Engineer: The surface our nanobody covers is a glutamate-rich helix, with neighbouring strands and loops, on a DUF1987 domain-containing protein from a Bacteroidota bacterium.

The target sequence is: MENLIIASTLKSPGVNFNTNGDLLISGKSIPEDSNNYYKPLFVWLEEFRKTSPPAVNLTLKLEYMNTSSVRIILKFLQNLVAMSKENVKLKITWVYDFDDDDICEQGEIIQESIKYPIEMVEHRA

The starting nanobody is: EVQLVESGGGLVQAGGSLRLSCVASGITISNYHMAWYRQPPGNERDWVATIGKVRTSYADSVKGRFTVSRDNAKNTLYLQMNSLEPEDTATYYCWDNLRRIWGQGTLVTVSS

Predicted starting complex, target first:
């Protein structure tokens, strides 16, 4: 299987999923069809899970998310948490700017919902 | 050396109360993104409560019974646990996000 690389746009995040287990989603997530945009990420993750990876490190650096993106990202993270129960070491990192309480709060809400520790990282210029 | 040390665990009857402490040493405890987790015997580690930057939040199973708080003067994070149930039996861990460290845990056993 190959890495998943998607360039960011003004309305959709960039994706850099490496077969070594280092995964990155970054930018703004306001796609008009969030299900269609994120579908390749779910397809990639299912194939990656079959390789029995020892670890997954996901970093989310989102500047903004619409409501449908929040729901889909939550589902993606729930799949990762399920993988962690299959002997996969999982780390999830949520990056937010120090003055962006909305993104910070969204990370806090997501952590509450998945009931799995998320490393909250405050970015300062 | 930077450490988190939990204490206050023990054996308590159902309906009782305990207060857990998590003392930071070697540094000042973080102002936010501090959390309590618990690991029931033979099970995975479950989230209990978080003091976030914007929110203080609790797992549904502990809402109204548990309270997380801080005492900056004592460099300590607390978990006040009231109306304890046998299902609360677990090793309780604190987690400091800024330091990315876990405590070693303190055992709470709730007998019926």
């Amino acid at each position: 299987m190959e890495n998943l690389i998607i360039a960011s746009t003004l309305k959709s995040p960039g994706v850099n999923f490496n077969t070594n287990g280092d995964l990155l989603i970054s930018g703004k997530s306001i796609p008009e069809d969030s299900n269609n945009y994120y579908k390749p990420l779910f397809v990639w993750l299912e194939e990656f899970r079959k390789t029995s990876p020892p670890a997954v490190n996901l970093t989310l650096k989102l500047e903004y998310m619409n409501t449908s993106s929040v729901r889909i990202i939550l589902k993606f993270l729930q799949n990762l948490v399920a993988m962690s129960k299959e002997n996969v070491k999982l780390k999830i990192t949520w990056v937010y700017d120090f003055d962006d309480d909305d993104i910070c709060e969204q990370g806090e809400i997501i952590q509450e919902s998945i009931k799995y520790p998320i490393e909250m990282v405050e970015h300062r210029a | 050396e930077v450490q988190l040390v939990e204490s206050g665990g023990g054996l308590v009857q159902a309906g009782g109360s305990l207060r857990l402490s998590c003392v930071a040493s070697g540094i000042t405890i973080s102002n936010y993104h501090m959390a309590w987790y618990r690991q029931p015997p033979g099970n995975e580690r479950d989230w209990v409560a978080t003091i976030g930057k914007v929110r203080t939040s609790y797992a549904d199973s502990v809402k109204g019974r548990f309270t997380v708080s801080r005492d900056n003067a004592k460099n300590t994070l607390y978990l006040q646990m009231n109306s304890l149930e046998p299902e609360d039996t677990a090793t309780y861990y604190c987690w400091d996000n800024l330091r990315r460290i876990w405590g070693q845990g303190t055992l709470v056993t709730v007998s019926s």

Analyst: Structures and outcomes here are all computed, with each substitution's effect inferred from a predicted interface rather than measured. Numbering is sequential along each chain. Each mutant is compared with the reference, the best design so far.

Engineer: What does K53R in CDR2 do? Lys53 forms salt bridges with the target's Asp101 and Glu122, lies against Tyr96 and Cys104, and makes backbone-mediated hydrogen bonds with Phe98 and Glu108.

Analyst: It is expected to enhance affinity, and becomes the reference. Arginine keeps these contacts except Tyr96 and Phe98. The binder's His33 switches its hydrogen bond from Tyr96 to Glu108, Ser57 gains contacts with Gln111 and Glu112, and Tyr37 leaves Pro117. Arginine's broad charged group may span the acids well, though the surrounding shifts could matter too.

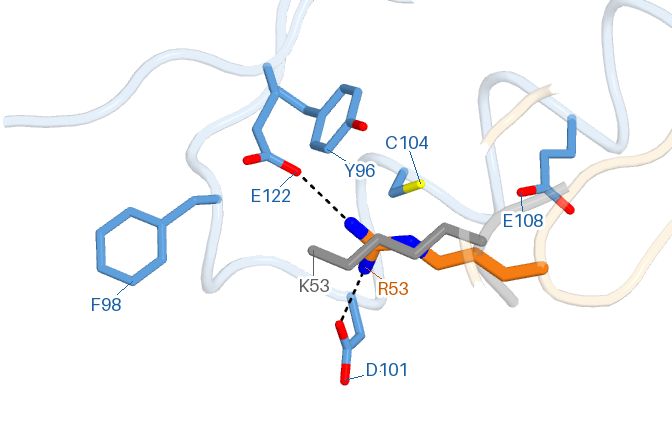
K53R, with the old side chain gray, the new one orange, and target residues including Asp101 and Glu122 blue. These views use one predicted model apiece and draw its polar contacts as dashes; the text counts only contacts that most of the models share.

Engineer: And R55T? Arg55 pairs with the target's Glu112, rests on Glu108 and Ile109, and hydrogen-bonds to Glu108 through its backbone.

Analyst: Predicted affinity is essentially unchanged, so the reference stays. Threonine loses the salt bridge but keeps the packing and adds a hydrogen bond to Glu108, which may compensate.

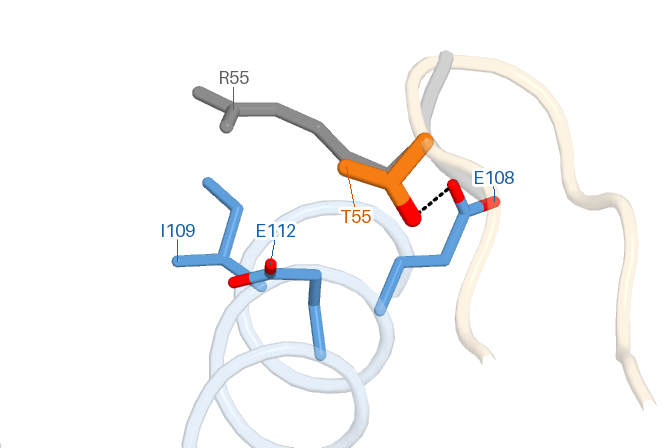
R55T beside the target's Glu108, Ile109 and Glu112.

Engineer: What if that same arginine becomes asparagine, R55N?

Analyst: The modelled interaction gets weaker. Asparagine stays on Glu108 but loses Glu112 and Ile109. It lacks threonine's extra hydrogen bond, so the lost salt bridge probably goes uncompensated.

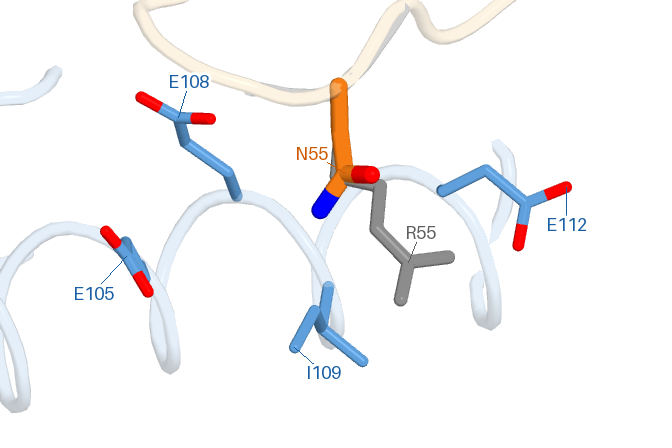
R55N with the target's Glu108, Ile109 and Glu112.

Engineer: In CDR3, Asn97 hydrogen-bonds to the backbone of the target's Met120. How does N97S fare?

Analyst: It is expected to reduce affinity. Serine makes the same bond, so the contacts don't explain the drop.

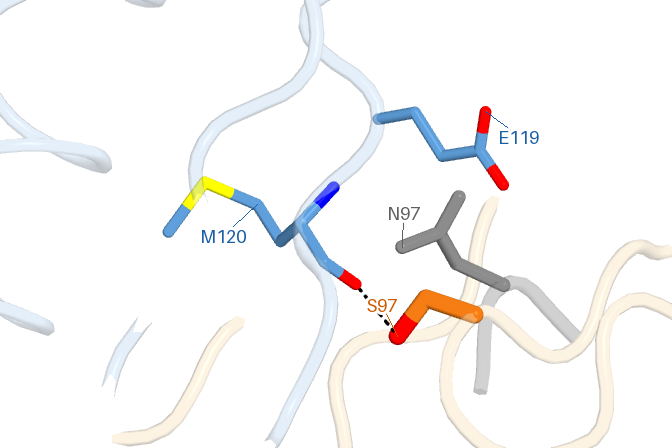
N97S near the target's Glu119 and Met120.

Engineer: Take R53H with L98V. Arg53 bridges Asp101 and Glu122 and touches Cys104, while the binder's Leu98 only grazes Glu122.

Analyst: Together they weaken the modelled interaction. Histidine keeps just the backbone bond to Glu108, and valine has no lasting contact. Losing the salt bridges is a plausible cause, though the substitutions aren't separated.

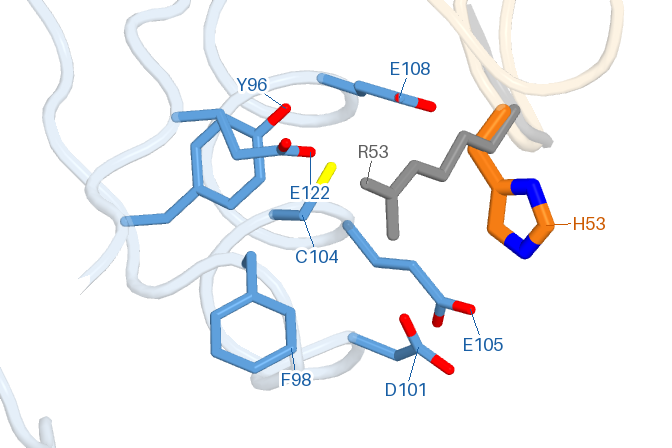
R53H among the target's Asp101, Cys104, Glu108 and Glu122.

Engineer: What about R53W alone, replacing that bridging arginine?

Analyst: Predicted affinity falls sharply, and the nanobody has no reliable placement. A bulky, neutral ring probably fits poorly between the acids.

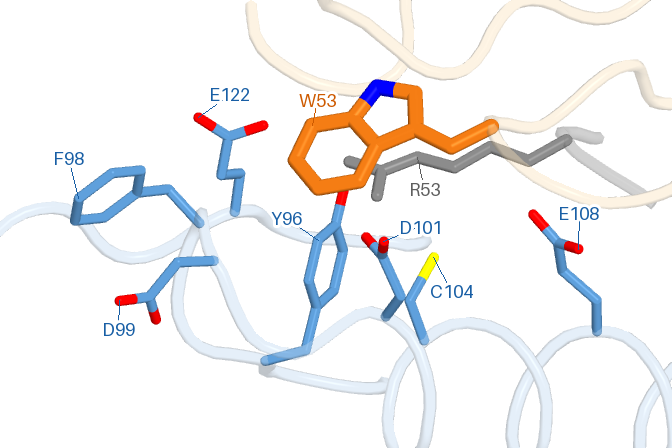
R53W with the target's Tyr96, Asp101, Cys104 and Glu122.

Engineer: How about S57F with R100E? Ser57 sits against the target's Gln111 and Glu112, bonding to the latter's backbone, and Arg100 pairs with Glu119.

Analyst: The modelled interaction gets far weaker, with no dependable binding arrangement. Phenylalanine may crowd the helix, and glutamate may repel Glu119; either could be responsible.

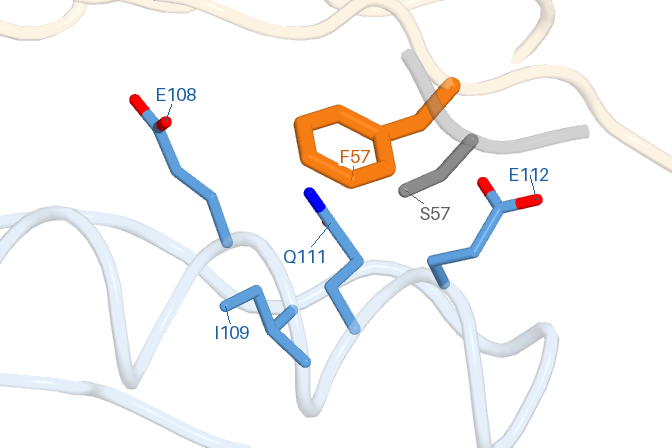
S57F beside the target's Gln111 and Glu112.

Engineer: Val54 touches the target's Glu105, and its backbone bonds to Glu108. What comes of V54F?

Analyst: It is expected to enhance affinity greatly, and this mutant becomes the reference. The ring lies across Asp101, Cys104, Glu105 and Glu108. The binder's Arg55 gains a salt bridge to Glu105, while Ser57 moves its hydrogen bond from Glu112 to Gln111. Even acidic side chains have nonpolar stems, and a flat ring likely covers those and the cysteine better than valine does.

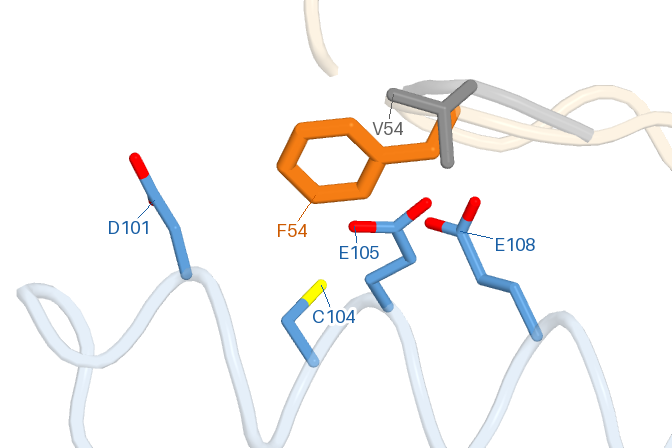
V54F against the target's Asp101, Cys104, Glu105 and Glu108.

Engineer: Consider R55G with R100K. Arg55 now pairs with both Glu105 and Glu112, and Arg100 with Glu119.

Analyst: This pair is expected to reduce affinity. Lysine preserves the Glu119 contacts, but glycine keeps only the backbone bond to Glu108. The binder's Lys63 gains a salt bridge to Glu112, while its Asp60 loses one to Lys115. The missing side chain at 55 is the likelier cause, though it isn't isolated.

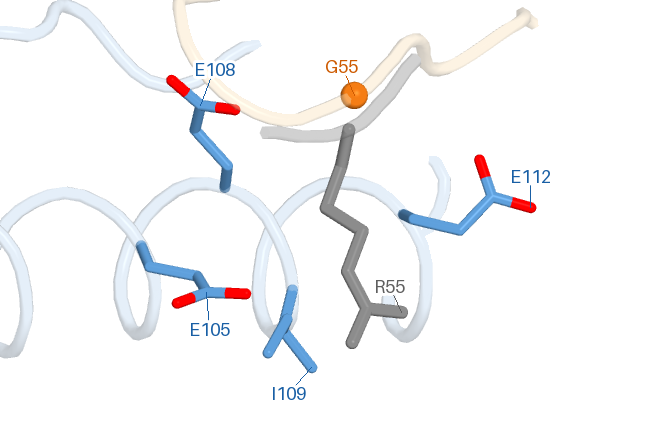
R55G with the target's Glu105, Glu108, Ile109 and Glu112.

Engineer: What about going back with R53K? Arg53 currently pairs with Asp101 and touches Cys104.

Analyst: The modelled interaction holds about level, and arginine stays. Lysine keeps Cys104 and pairs with Glu122 instead. With Phe54 present, either long cation seems to serve, so arginine's earlier advantage may depend on context.

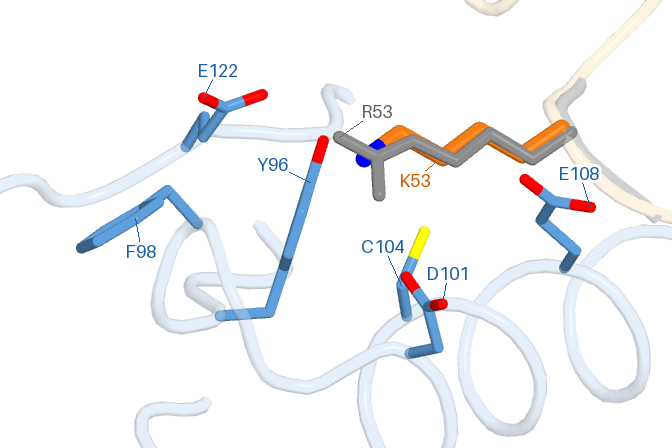
R53K with the target's Asp101, Cys104 and Glu122.

Engineer: And F54M, replacing the ring that covers Asp101, Cys104, Glu105 and Glu108?

Analyst: The modelled interaction becomes much weaker. Methionine keeps the backbone bond but packs only on Glu105, as valine did. That suggests the ring's breadth matters beyond simple hydrophobicity.

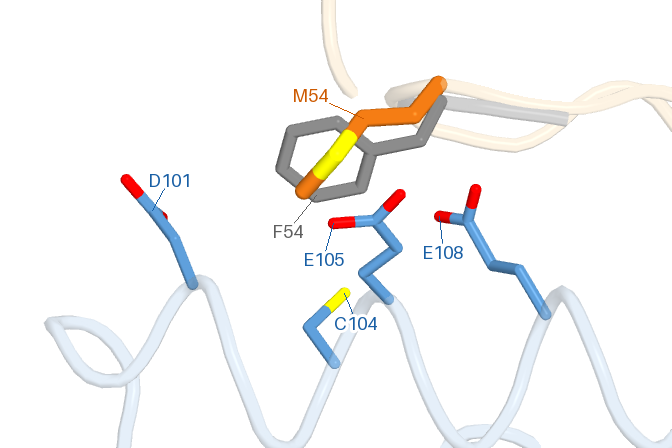
F54M beside the target's Asp101, Cys104, Glu105 and Glu108.

Engineer: Gly52 only brushes the target's Glu108, and Thr56 its Glu112. What happens with G52F and T56L?

Analyst: They are expected to reduce affinity severely, and no convincing complex emerges. Added bulk may clash with the helix or distort CDR2, but neither substitution can be singled out.

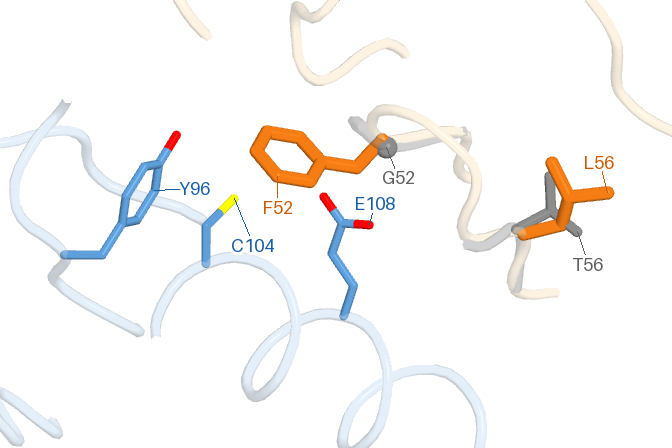
G52F and T56L laid onto the earlier design's pose, with the target's Tyr96, Cys104 and Glu108.

Engineer: How does L98S with R100K do? Leu98 hardly reaches Glu122, while Arg100 packs and pairs with Glu119.

Analyst: The modelled interaction gets stronger, and both enter the reference. Serine makes no stable contact and lysine repeats arginine's, so the contacts don't account for the gain. Neither substitution earns the credit alone.

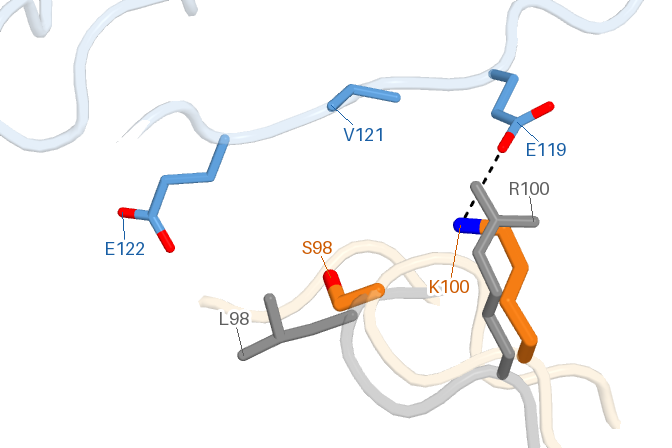
L98S and R100K near the target's Glu119, Val121 and Glu122.

Engineer: What of F54T with R55S? Phe54 covers the helix around Cys104, and Arg55 bridges Glu105 and Glu112.

Analyst: Expect a large loss of affinity. Both new residues hydrogen-bond to Glu108, and Ser57 regains its bond to Glu112's backbone, but the packing at 54 and 55 and the Arg55 salt bridges vanish. The extra hydrogen bonds apparently cannot replace them.

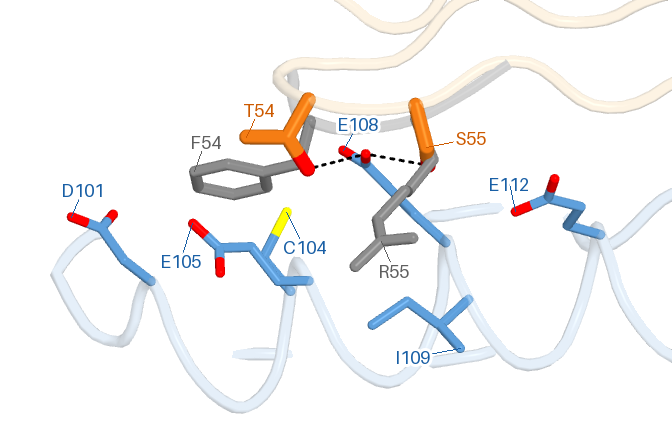
F54T and R55S along the target's helix, including Cys104, Glu105, Glu108 and Glu112.

Engineer: Suppose R55T comes with N97Q. Arg55 holds those same glutamates, while Asn97 touches Glu119 and bonds to Met120's backbone.

Analyst: Predicted affinity barely moves, and neither is kept. Threonine again trades salt bridging for hydrogen bonding with Glu108, which may compensate, and glutamine keeps asparagine's contacts. The binder's Thr50, Arg53 and Lys100 lose packing on Gln111, Cys104 and Glu119, respectively.

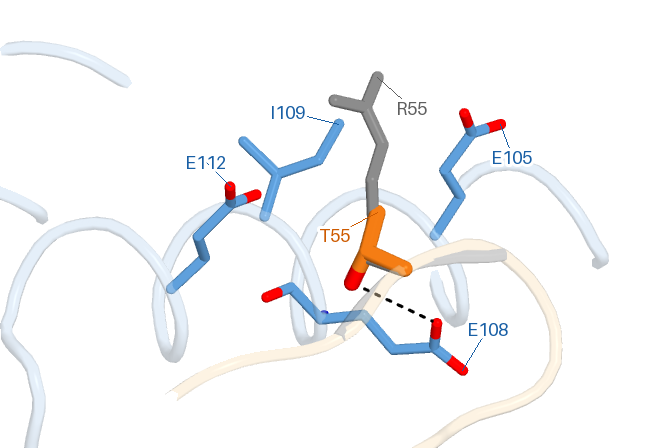
R55T with the target's Glu105, Glu108, Ile109 and Glu112.

Engineer: What does G52I do alone, where glycine just skims Glu108?

Analyst: It is expected to reduce affinity drastically, leaving no trustworthy placement. As with the mutant carrying Phe52, there may be no room for a large side chain, or the loop may need glycine's flexibility.

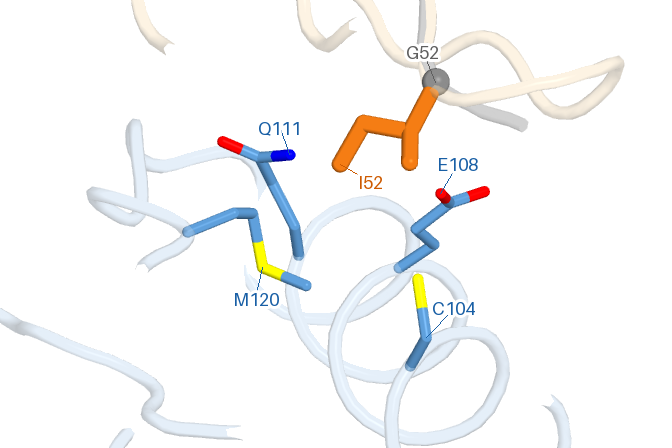
G52I laid onto the earlier design's pose, with the target's Cys104, Glu108, Gln111 and Met120.

Engineer: And N97Q by itself, at the asparagine facing Glu119 and Met120?

Analyst: The modelled interaction is about as strong as before, so asparagine stays. Glutamine keeps both contacts, though Lys100 loses its packing on Glu119. Given the serine result, an amide seems to suit this position.

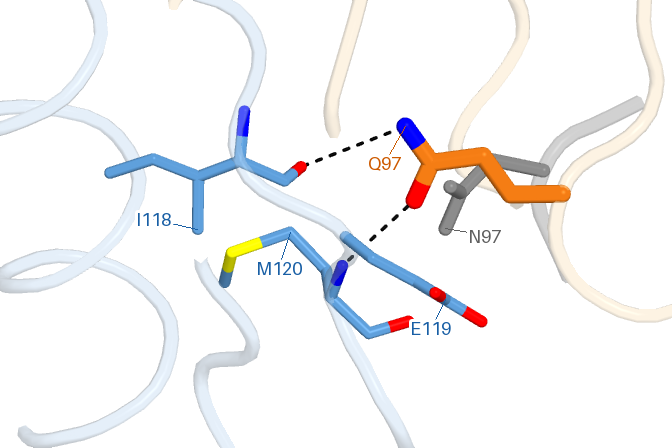
N97Q beside the target's Ile118, Glu119 and Met120.

Engineer: Which design comes out best overall?

Analyst: The one carrying K53R, V54F, L98S and R100K. It is expected to bind far more strongly than the start, and its interface is predicted with confidence.

Its sequence is: EVQLVESGGGLVQAGGSLRLSCVASGITISNYHMAWYRQPPGNERDWVATIGRFRTSYADSVKGRFTVSRDNAKNTLYLQMNSLEPEDTATYYCWDNSRKIWGQGTLVTVSS

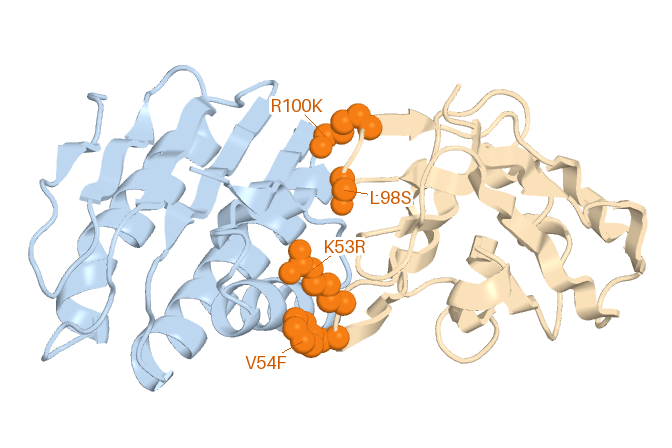
The final complex, with the target pale blue, the binder pale orange, and side chains differing from the start as orange spheres.

Engineer: So what does this target want from a binder?

Analyst: The predictions favor a CDR2 fitted closely to the acidic helix, with backbone hydrogen bonds from positions 53 to 55 to the target's Glu108. They favor a long cation at 53 for Asp101 and Glu122, and above all phenylalanine at 54, spread around Cys104. Position 55 takes arginine for Glu105 and Glu112, or threonine bonding to Glu108.

In CDR3, they favor an amide at 97 for Met120's backbone and a positive charge at 100 for Glu119, with Ser98 and Lys100 supported only as a pair. The binder's His33, Trp47 and Asp60 add contacts with Glu108, Pro117 and Lys115, respectively, but are never varied.

The predictions argue against bulk at 52, tryptophan at 53, losing the ring at 54, asparagine at 55 and serine at 97. His53, Gly55, Leu56, Phe57 and Glu100 are also suspect, though each appears only alongside another substitution.